# An antibody Fv against a bacterial SnoaL-like protein

The starting design was an antibody Fv, modelled against strands and adjoining loops of a bacterial SnoaL-like domain-containing protein.

Target: MDGTHEGIVQAFRSRGFRPVYETSAITILTHPDHPGVEVRVGTVYVVIERDGREIYRIHHDRFDMAEALRRLGDPTTSPSSGTAESGEYT

Starting design: VH: EVQLVESGGGLVQPGGSLRLSCAASGFSITSYNIHWVRQAPGKGLEWVASINAKSGSTYYADSVKGRFTISADTSKNTAYLQMNSLRAEDTAVYYCARVGHLGDIPVGFDYWGQGTLVTVSS VL: DIQMTQSPSSLSASVGDRVTITCRASQSVSNDLAWYQQKPGKAPKLLIYSASSLQSGVPSRFSGSRSGTDFTLTISSLQPEDFATYYCQQFSFLRRVQFTFGQGTKVEIK

Backbone model:
């Protein structure tokens, strides 16, 4: 993993997320105060799911921890019905 | 061509030890996590252990924790399962498998070896 | 810990039949579920990943679906090569690393 991947993982760790599984391609993090949330830091994208529904997807180059936290804490700004936003952030 | 080949199975007495090998070809074990999955005769599949050979992170099922050690030698592109304090209930065919990726999405165990039999019997 | 309960444990069917196998998770596993086919003396083969995505090279008569914690594998028209044992497997990371398989469903010729 490159330094961008490690930096993003560290940003989530500093907010209490814990790495629970990793491959060479992805790191998966969870947080006890965010039940049902799975953060996947890949080689290109950060993806956050809640109960299998994607709520955030952003390219590493456009990653913003503040926006990620806002999506986790503000359900009125989350994509409805699991709409993917990958094309909108590239 | 992706291949995984297990070796090292055999007959062993309870309390004994064996080391299994999983030789990979067609991909680097630093790029895909390697898992051991076992199947007792006439029974279902049971996950045993996993390794990320690049980071060295390891994961174990409760049934083998403290007795089995998964490791990797990246220069030989090979993963190992050291099995100690063997019990009759460890008798199984042991498969190695890798977790696939489609971009950043895990795909499950997309390639498996043919298995190696471990028999624990007095 | 998450248990995966498959039903039925076995079934008998004829070539051409529609076959449905169900796997129930004891807790939410998100979409982190795969289906495998295993023939006697062979390693398992991945059929479905992410609950409903078809693995490359797998015939389109296989499909997967999810409703809550219930997952279904469907074979729309059973073929002779489909007589095998089928396993679901969860790999949710929401609690701890645990790759739990269902107990299997044996599909036999009637």

Binder residues are labelled VH or VL and numbered sequentially along each chain; unlabelled residues belong to the target. All structures and binding effects described here were computed rather than measured.

VH CDR1 and CDR2 hydrogen-bonded along the target from Tyr21 to Ser24, while VL CDR3 packed against Tyr21, Ile28 and Gly36. VH CDR3 reached Ala25, Ile26 and the stretch around Thr43, and VL CDR1 lay near Glu38 and Gly52.

## The CDR1 loops

Round 1 swapped VH threonine 30, which only grazed Ser24, to phenylalanine. The swap was predicted to leave binding essentially unchanged, and it was not kept. The ring could not be placed reliably, so its contacts remained unknown.

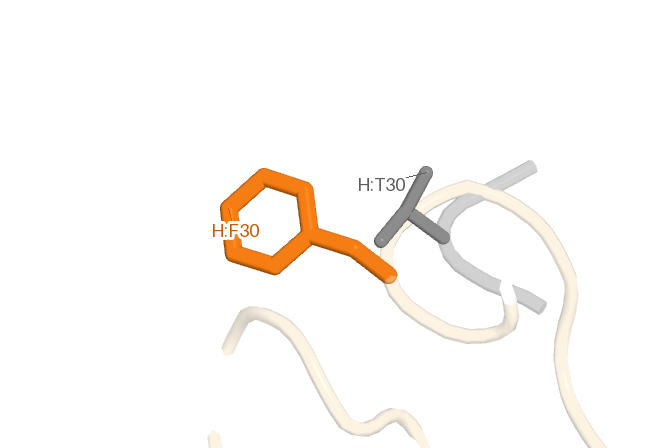
VH threonine 30 to phenylalanine, with no target residue near enough to draw; close-ups show old side chains gray, new ones orange and target residues blue. Throughout, dashed lines are the polar contacts of just the one model drawn; the text follows the consensus of the predictions, so the two can differ.

Round 2 changed VL serine 30 to tyrosine, VL aspartate 32 to glutamate and VL leucine 94 to isoleucine. The serine had skimmed Glu49 and Gly52, the aspartate sat near the like-charged Glu38, and the leucine rested on Gly36. The predicted outcome was a complex of similar stability, and the starting design stayed. VL Tyr30 packed on Glu38, but VL Glu32 lay near both Glu38 and Glu49, and VL Ile94 had no lasting contact. Gains and losses may have cancelled.

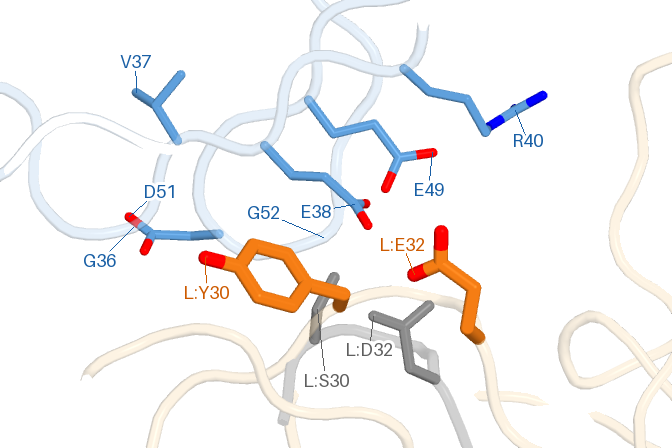
VL serine 30 to tyrosine and VL aspartate 32 to glutamate, with Glu38, Arg40 and Glu49.

Round 3 swapped VH asparagine 33 to aspartate. The asparagine had hydrogen-bonded to Tyr21 and the Glu22 backbone while packing on Thr23. The computed verdict was reduced binding, and the swap was dropped. The new pose was uncertain, but an amide can both donate and accept hydrogen bonds, whereas a carboxylate only accepts, which may have spoiled the fit.

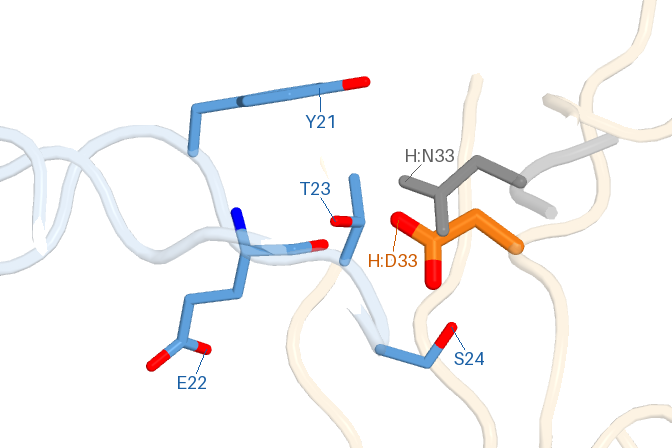
VH asparagine 33 to aspartate, with Tyr21, Glu22 and Thr23.

## VH CDR3 and VL CDR1

Round 4 combined VH glycine 103 to leucine with VL valine 29 to threonine. Neither old residue had held a steady target contact. Carrying both, the modelled complex appeared far more stable, and this design became the running best.

VH Leu103 packed on Val44 and formed a backbone-to-backbone hydrogen bond with Thr43, while VL Thr29 merely brushed Asp51 and Gly52. Next door, VH Asp104 gave up its contacts with Gly42 and Thr43 for packing on Val47 and a salt bridge to Arg57, and VH His101 reached Ile26. A better-seated VH CDR3 seemed the likely explanation, although the swaps were not tried separately.

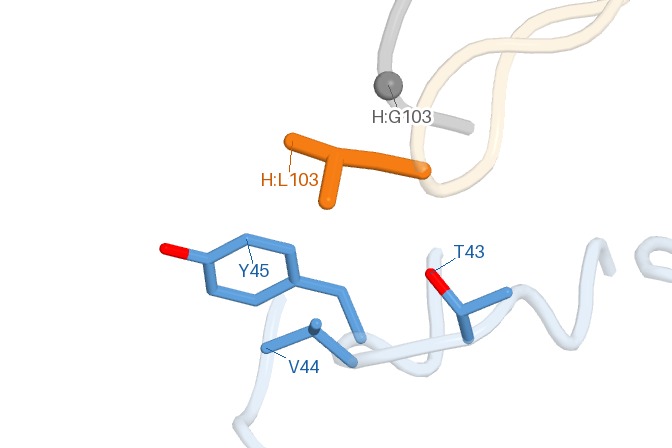
VH glycine 103 to leucine, with Thr43, Val44 and Tyr45.

Round 5 changed VH leucine 103, the partner of Thr43 and Val44, to asparagine. For this swap, predicted binding was lower, and leucine stayed. Asparagine made only glancing contact with Ile26 and Gly42 through Val44. The position apparently needed a firm hold on this loop, and the amide supplied neither steady packing nor hydrogen bonds.

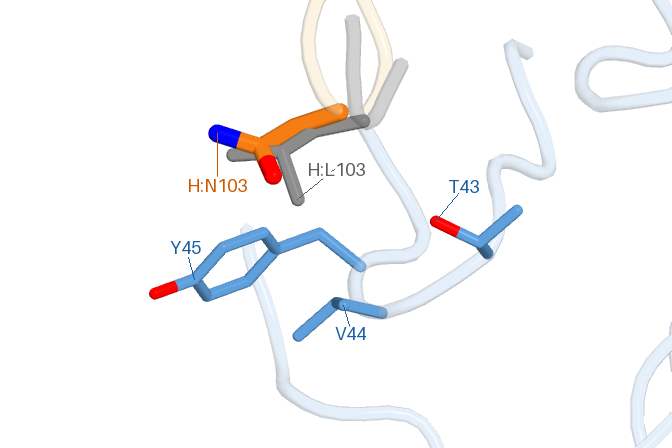
VH leucine 103 to asparagine, with Thr43, Val44 and Tyr45.

Round 6 swapped VL threonine 29 to methionine and VL aspartate 32 to serine. The threonine had brushed Asp51 and Gly52, and the aspartate, though near Glu38, by now formed a salt bridge with Arg40. In the model the pair seemed to hurt binding, and it was discarded. VL Met29 added no contact and VL Ser32 held none. VH Leu103 also lost Val44, and VH Asp104 slipped from Val47 and Arg57 back to Gly42 and Thr43. Losing the salt bridges may have outweighed any relief from charge repulsion.

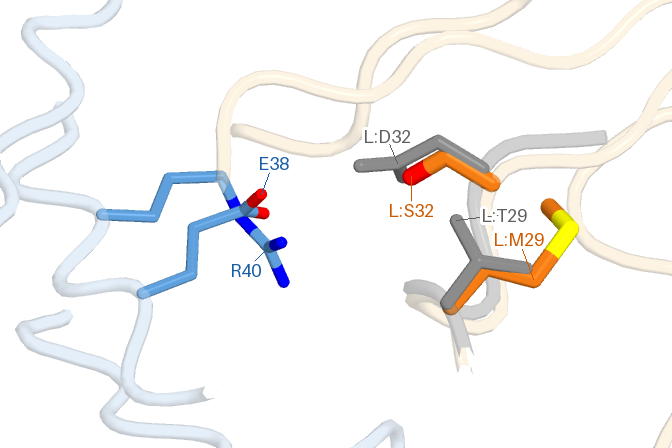
VL threonine 29 to methionine and VL aspartate 32 to serine, with Glu38 and Arg40.

Round 7 changed VH proline 106, by then only lightly touching Ile26 and Arg40, to leucine. This was predicted to strengthen binding, and the design became the running best. VH Leu106 packed on Tyr21 and Ile26. Its longer, branched side chain probably covered nonpolar surface that the compact proline ring could not.

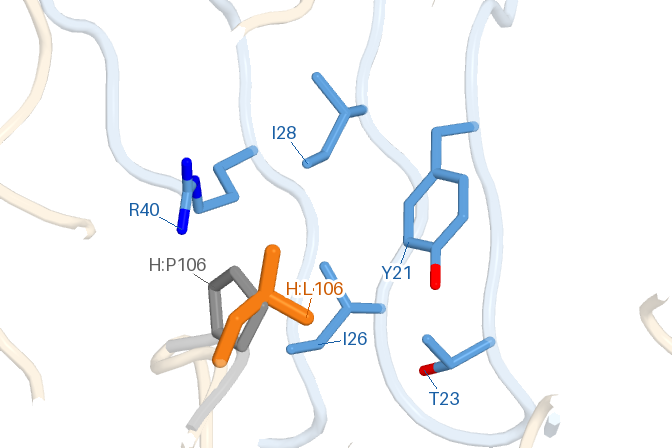
VH proline 106 to leucine, with Tyr21, Ile26 and Arg40.

Round 8 swapped VH histidine 101 to phenylalanine. The histidine had packed on Thr23, Ala25 and Ile26 and hydrogen-bonded to Ser24. The computed outcome left the complex about as stable, so histidine remained. VH Phe101 kept only the packing on Ala25, suggesting that a more hydrophobic ring could make up for the lost contacts.

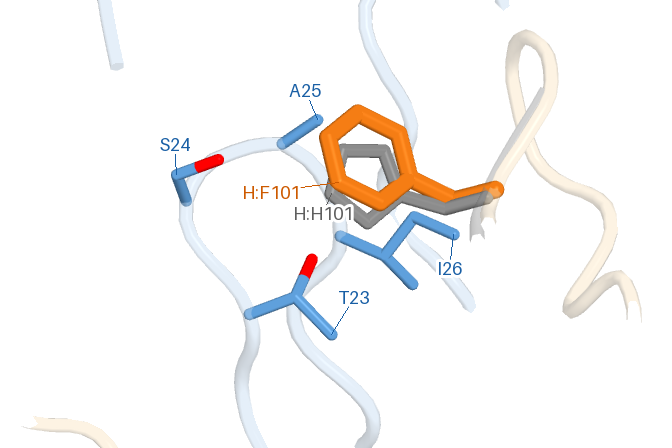
VH histidine 101 to phenylalanine, with Thr23 through Ile26.

## The flanks of the site

Round 9 paired VH serine 55 to leucine with VL phenylalanine 99 to tryptophan. The serine had hydrogen-bonded to Glu22, and the phenylalanine had packed on Tyr21. The predicted verdict was reduced binding, and neither was kept. VL Trp99 still met Tyr21, while VH Leu55 lay against Glu22 without a hydrogen bond. A nonpolar group is a poor partner for a carboxylate, though the larger ring may have shared the blame.

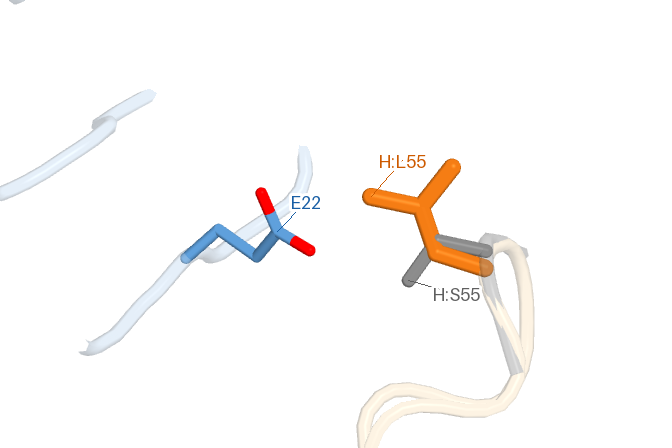
VH serine 55 to leucine, with Glu22.

Round 10 changed VH threonine 30 to arginine, VH isoleucine 105 to phenylalanine and VL serine 28 to aspartate. The old residues had, respectively, grazed Ser24, grazed Ile26 and packed on Asp51. Carrying these swaps, the modelled complex appeared less stable than the running best, which was retained. Both new VH residues stayed at the margins, and VL Asp28 sat against Asp51. Repulsion between those carboxylates was a plausible but unproven cause.

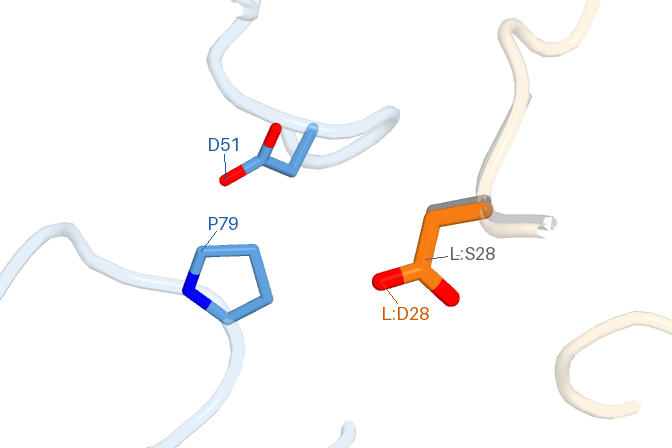
VL serine 28 to aspartate, with Asp51 and Pro79, the old binder overlaid on the new pose.

Round 11 swapped VH valine 107, which had no persistent target contact, to isoleucine. Predicted binding was steady, and valine stayed. Isoleucine did not engage the target either, so its extra carbon presumably had nothing to pack against there.

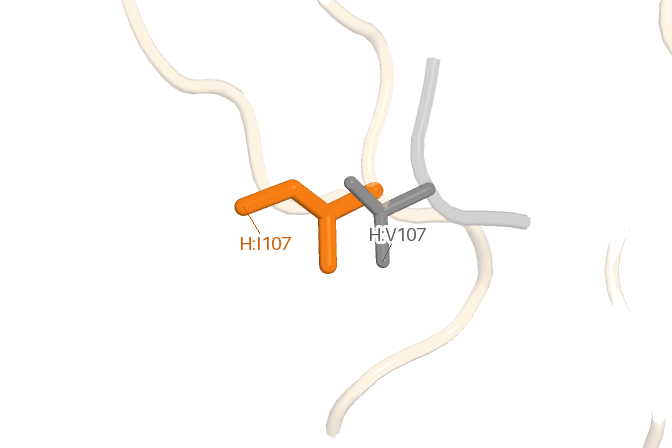
VH valine 107 to isoleucine, with no target residue near enough to draw.

## Around Tyr21 and Val44

Round 12 changed VH asparagine 33 to serine and VH serine 57 to asparagine. The former had engaged Tyr21, Glu22 and Thr23, while the latter by then only skimmed Glu22. In the model the pair seemed to hurt binding badly, and it was dropped.

VH Ser33 hydrogen-bonded to Tyr21 and packed on it, but missed the Glu22 backbone and Thr23. VH Asn57 added nothing. VH Tyr59 gained a hold on Val20, while VH Ser55 lost Glu22 and VL Val97 lost Tyr21. Serine was perhaps too short to bridge the strand as asparagine had.

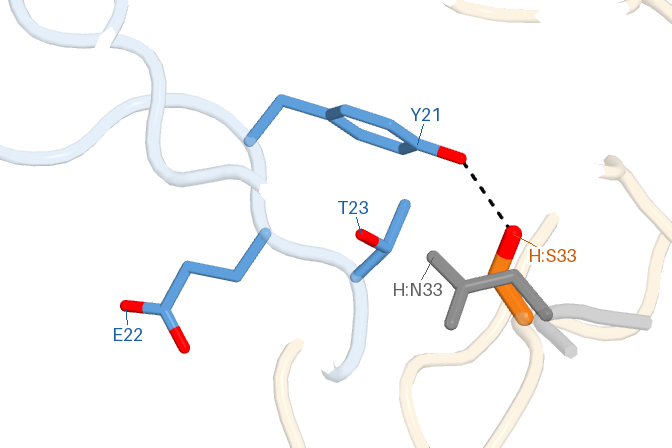
VH asparagine 33 to serine, with Tyr21, Glu22 and Thr23.

Round 13 swapped VH leucine 106 to tyrosine, VL aspartate 32 to histidine and VL phenylalanine 93 to tryptophan. The leucine had packed on Tyr21 and Ile26, the aspartate had paired with Arg40 near Glu38, and the phenylalanine had packed on Tyr21 and Ile28. Together the swaps were predicted to weaken binding greatly, and none was kept.

VL His32 hydrogen-bonded to Glu38 and Arg40, and VL Trp93 spread over Val20, Ile28, Thr30 and Glu38. Yet the tryptophan left Tyr21, VH Tyr106 missed Ile26, and the Arg40 salt bridge was gone. VL Ser28 and VL Leu94 also lost their packing. The bulkier rings may have displaced contacts worth more than those they made.

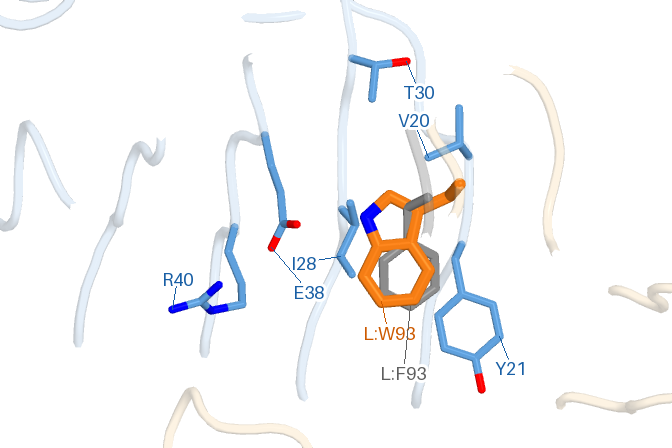
VL phenylalanine 93 to tryptophan, with Val20, Tyr21, Ile28, Thr30 and Glu38.

Round 14 changed VH asparagine 33 to glutamate and VL phenylalanine 99 to leucine. Both had contacted Tyr21, and the asparagine also held Glu22 and Thr23. The predicted outcome was a strongly destabilized complex, and the pair was discarded. VH Glu33 retained only packing on Thr23, VL Leu99 fell out of contact, and hydrogen bonds from VH Ser55 to Glu22 and the VH Asp104 backbone to Arg40 disappeared. Stripping two partners from Tyr21 probably loosened the surrounding interface.

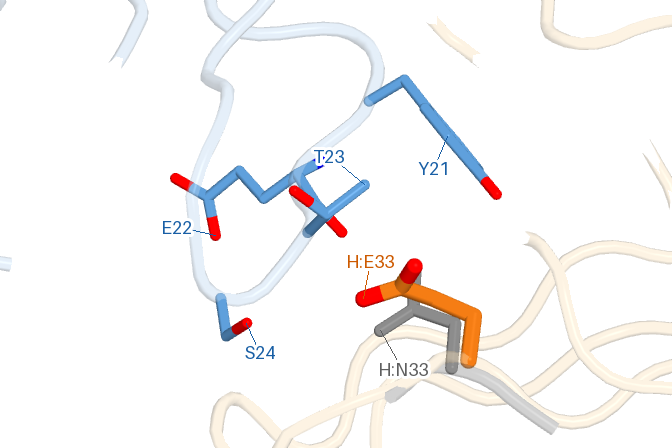
VH asparagine 33 to glutamate, with Tyr21 through Ser24.

Round 15 combined VH lysine 54 to glycine, VH leucine 103 to aspartate and VL threonine 29 to valine. The lysine had brushed Met1, the leucine had packed on Val44, and the threonine had brushed Gly52. The computed verdict was roughly unchanged binding, and the running best stood. VH Gly54 made no steady contact, and VL Val29 still only brushed Gly52. VH Asp103, unlike the earlier asparagine, packed on Val44 and hydrogen-bonded to the backbone of Thr43, Val44 and Tyr45. A polar grip on this stretch could apparently stand in for a hydrophobic one, at least alongside these other swaps.

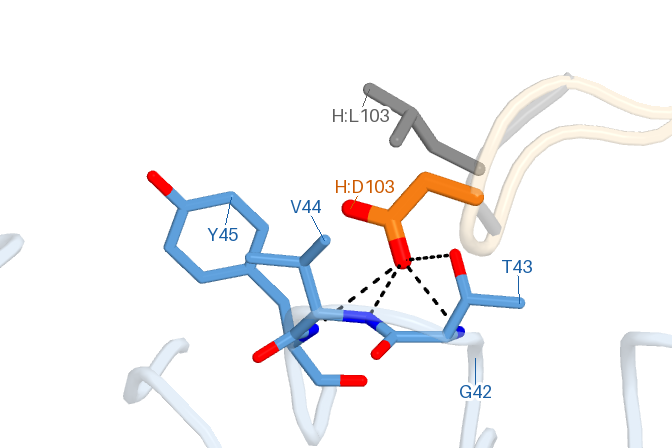
VH leucine 103 to aspartate, with Gly42 through Tyr45.

Round 16 swapped VL valine 97, which packed on Tyr21, to proline. Carrying it, the modelled complex appeared as stable as the running best, and valine remained. VL Pro97 kept Tyr21 and added Val20, suggesting that either small nonpolar side chain could serve.

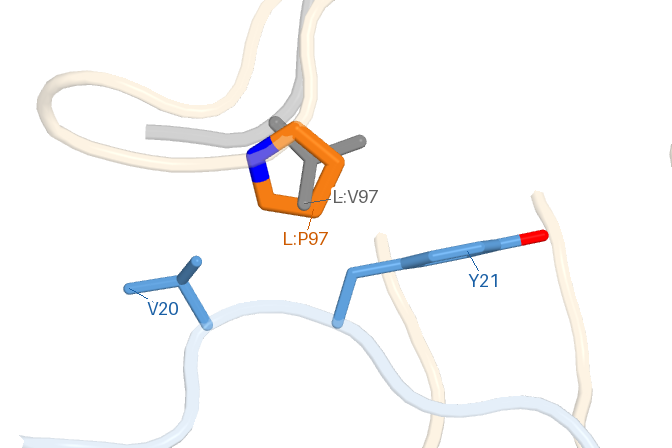
VL valine 97 to proline, with Val20 and Tyr21.

Round 17 changed VH isoleucine 29 to valine, VH valine 99 to leucine and VH histidine 101 to phenylalanine. The isoleucine had no steady target contact, the valine grazed Tyr21, and the histidine engaged Thr23 through Ile26. For this set, predicted binding was higher, and it became the running best.

VH Leu99 packed on Tyr21 as VH Leu106 lost that contact, and VH Ser50 gained a hydrogen bond to the same tyrosine. VH Phe101 packed on Ala25 and Ile26, while VH Val29 stayed off the target. Since the phenylalanine alone had made little difference, a closer fit around Tyr21 was a reasonable inference, though no single swap could be credited.

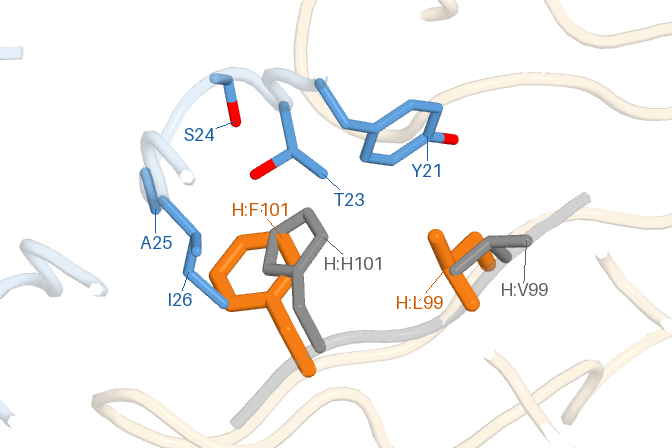
VH histidine 101 to phenylalanine and VH valine 99 to leucine, with Tyr21, Ala25 and Ile26.

## The interface as a whole

The best design overall carried the swaps of rounds 4, 7 and 17. It was predicted to bind far better than the start, with a confidently modelled interface.

Final design: VH: EVQLVESGGGLVQPGGSLRLSCAASGFSVTSYNIHWVRQAPGKGLEWVASINAKSGSTYYADSVKGRFTISADTSKNTAYLQMNSLRAEDTAVYYCARLGFLLDILVGFDYWGQGTLVTVSS VL: DIQMTQSPSSLSASVGDRVTITCRASQSTSNDLAWYQQKPGKAPKLLIYSASSLQSGVPSRFSGSRSGTDFTLTISSLQPEDFATYYCQQFSFLRRVQFTFGQGTKVEIK

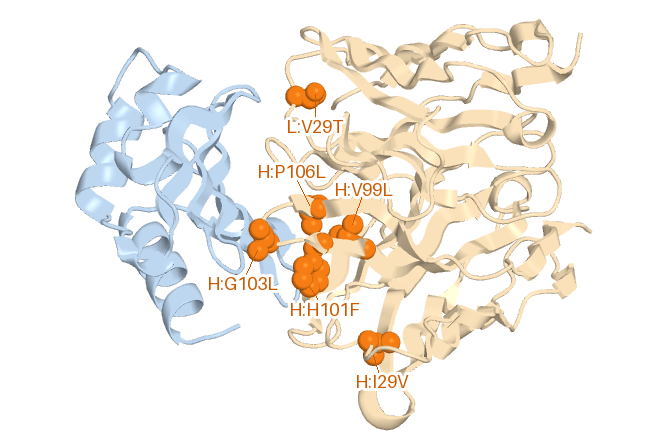
The final complex, with the target pale blue, the binder pale orange and side chains differing from the start as orange spheres.

The predictions favored surrounding Tyr21 with nonpolar side chains (VH Leu99, VH Tyr59, VL Phe93, VL Phe99 and valine or proline at VL 97) and hydrogen-bond partners (VH Asn33, VH His35 and VH Ser50). Along Glu22 they favored small polar groups, notably VH Ser55 and the amide of VH Asn33. Every design that replaced that asparagine fared worse.

In VH CDR3, they favored a ring at 101 over Ala25, leucine at 106 on Ile26, and a firm hold on Val44 from 103, through leucine or possibly aspartate. The favored designs also kept salt bridges from VH Asp104 to Arg57 and from VL Asp32 to Arg40, the latter despite nearby Glu38.

The predictions argued against asparagine at VH 103 and, less certainly because those swaps came in groups, against larger rings around Tyr21, leucine at VH 55 beside Glu22 and an acid facing Asp51. Extra bulk at positions that did not reach the target brought no predicted gain.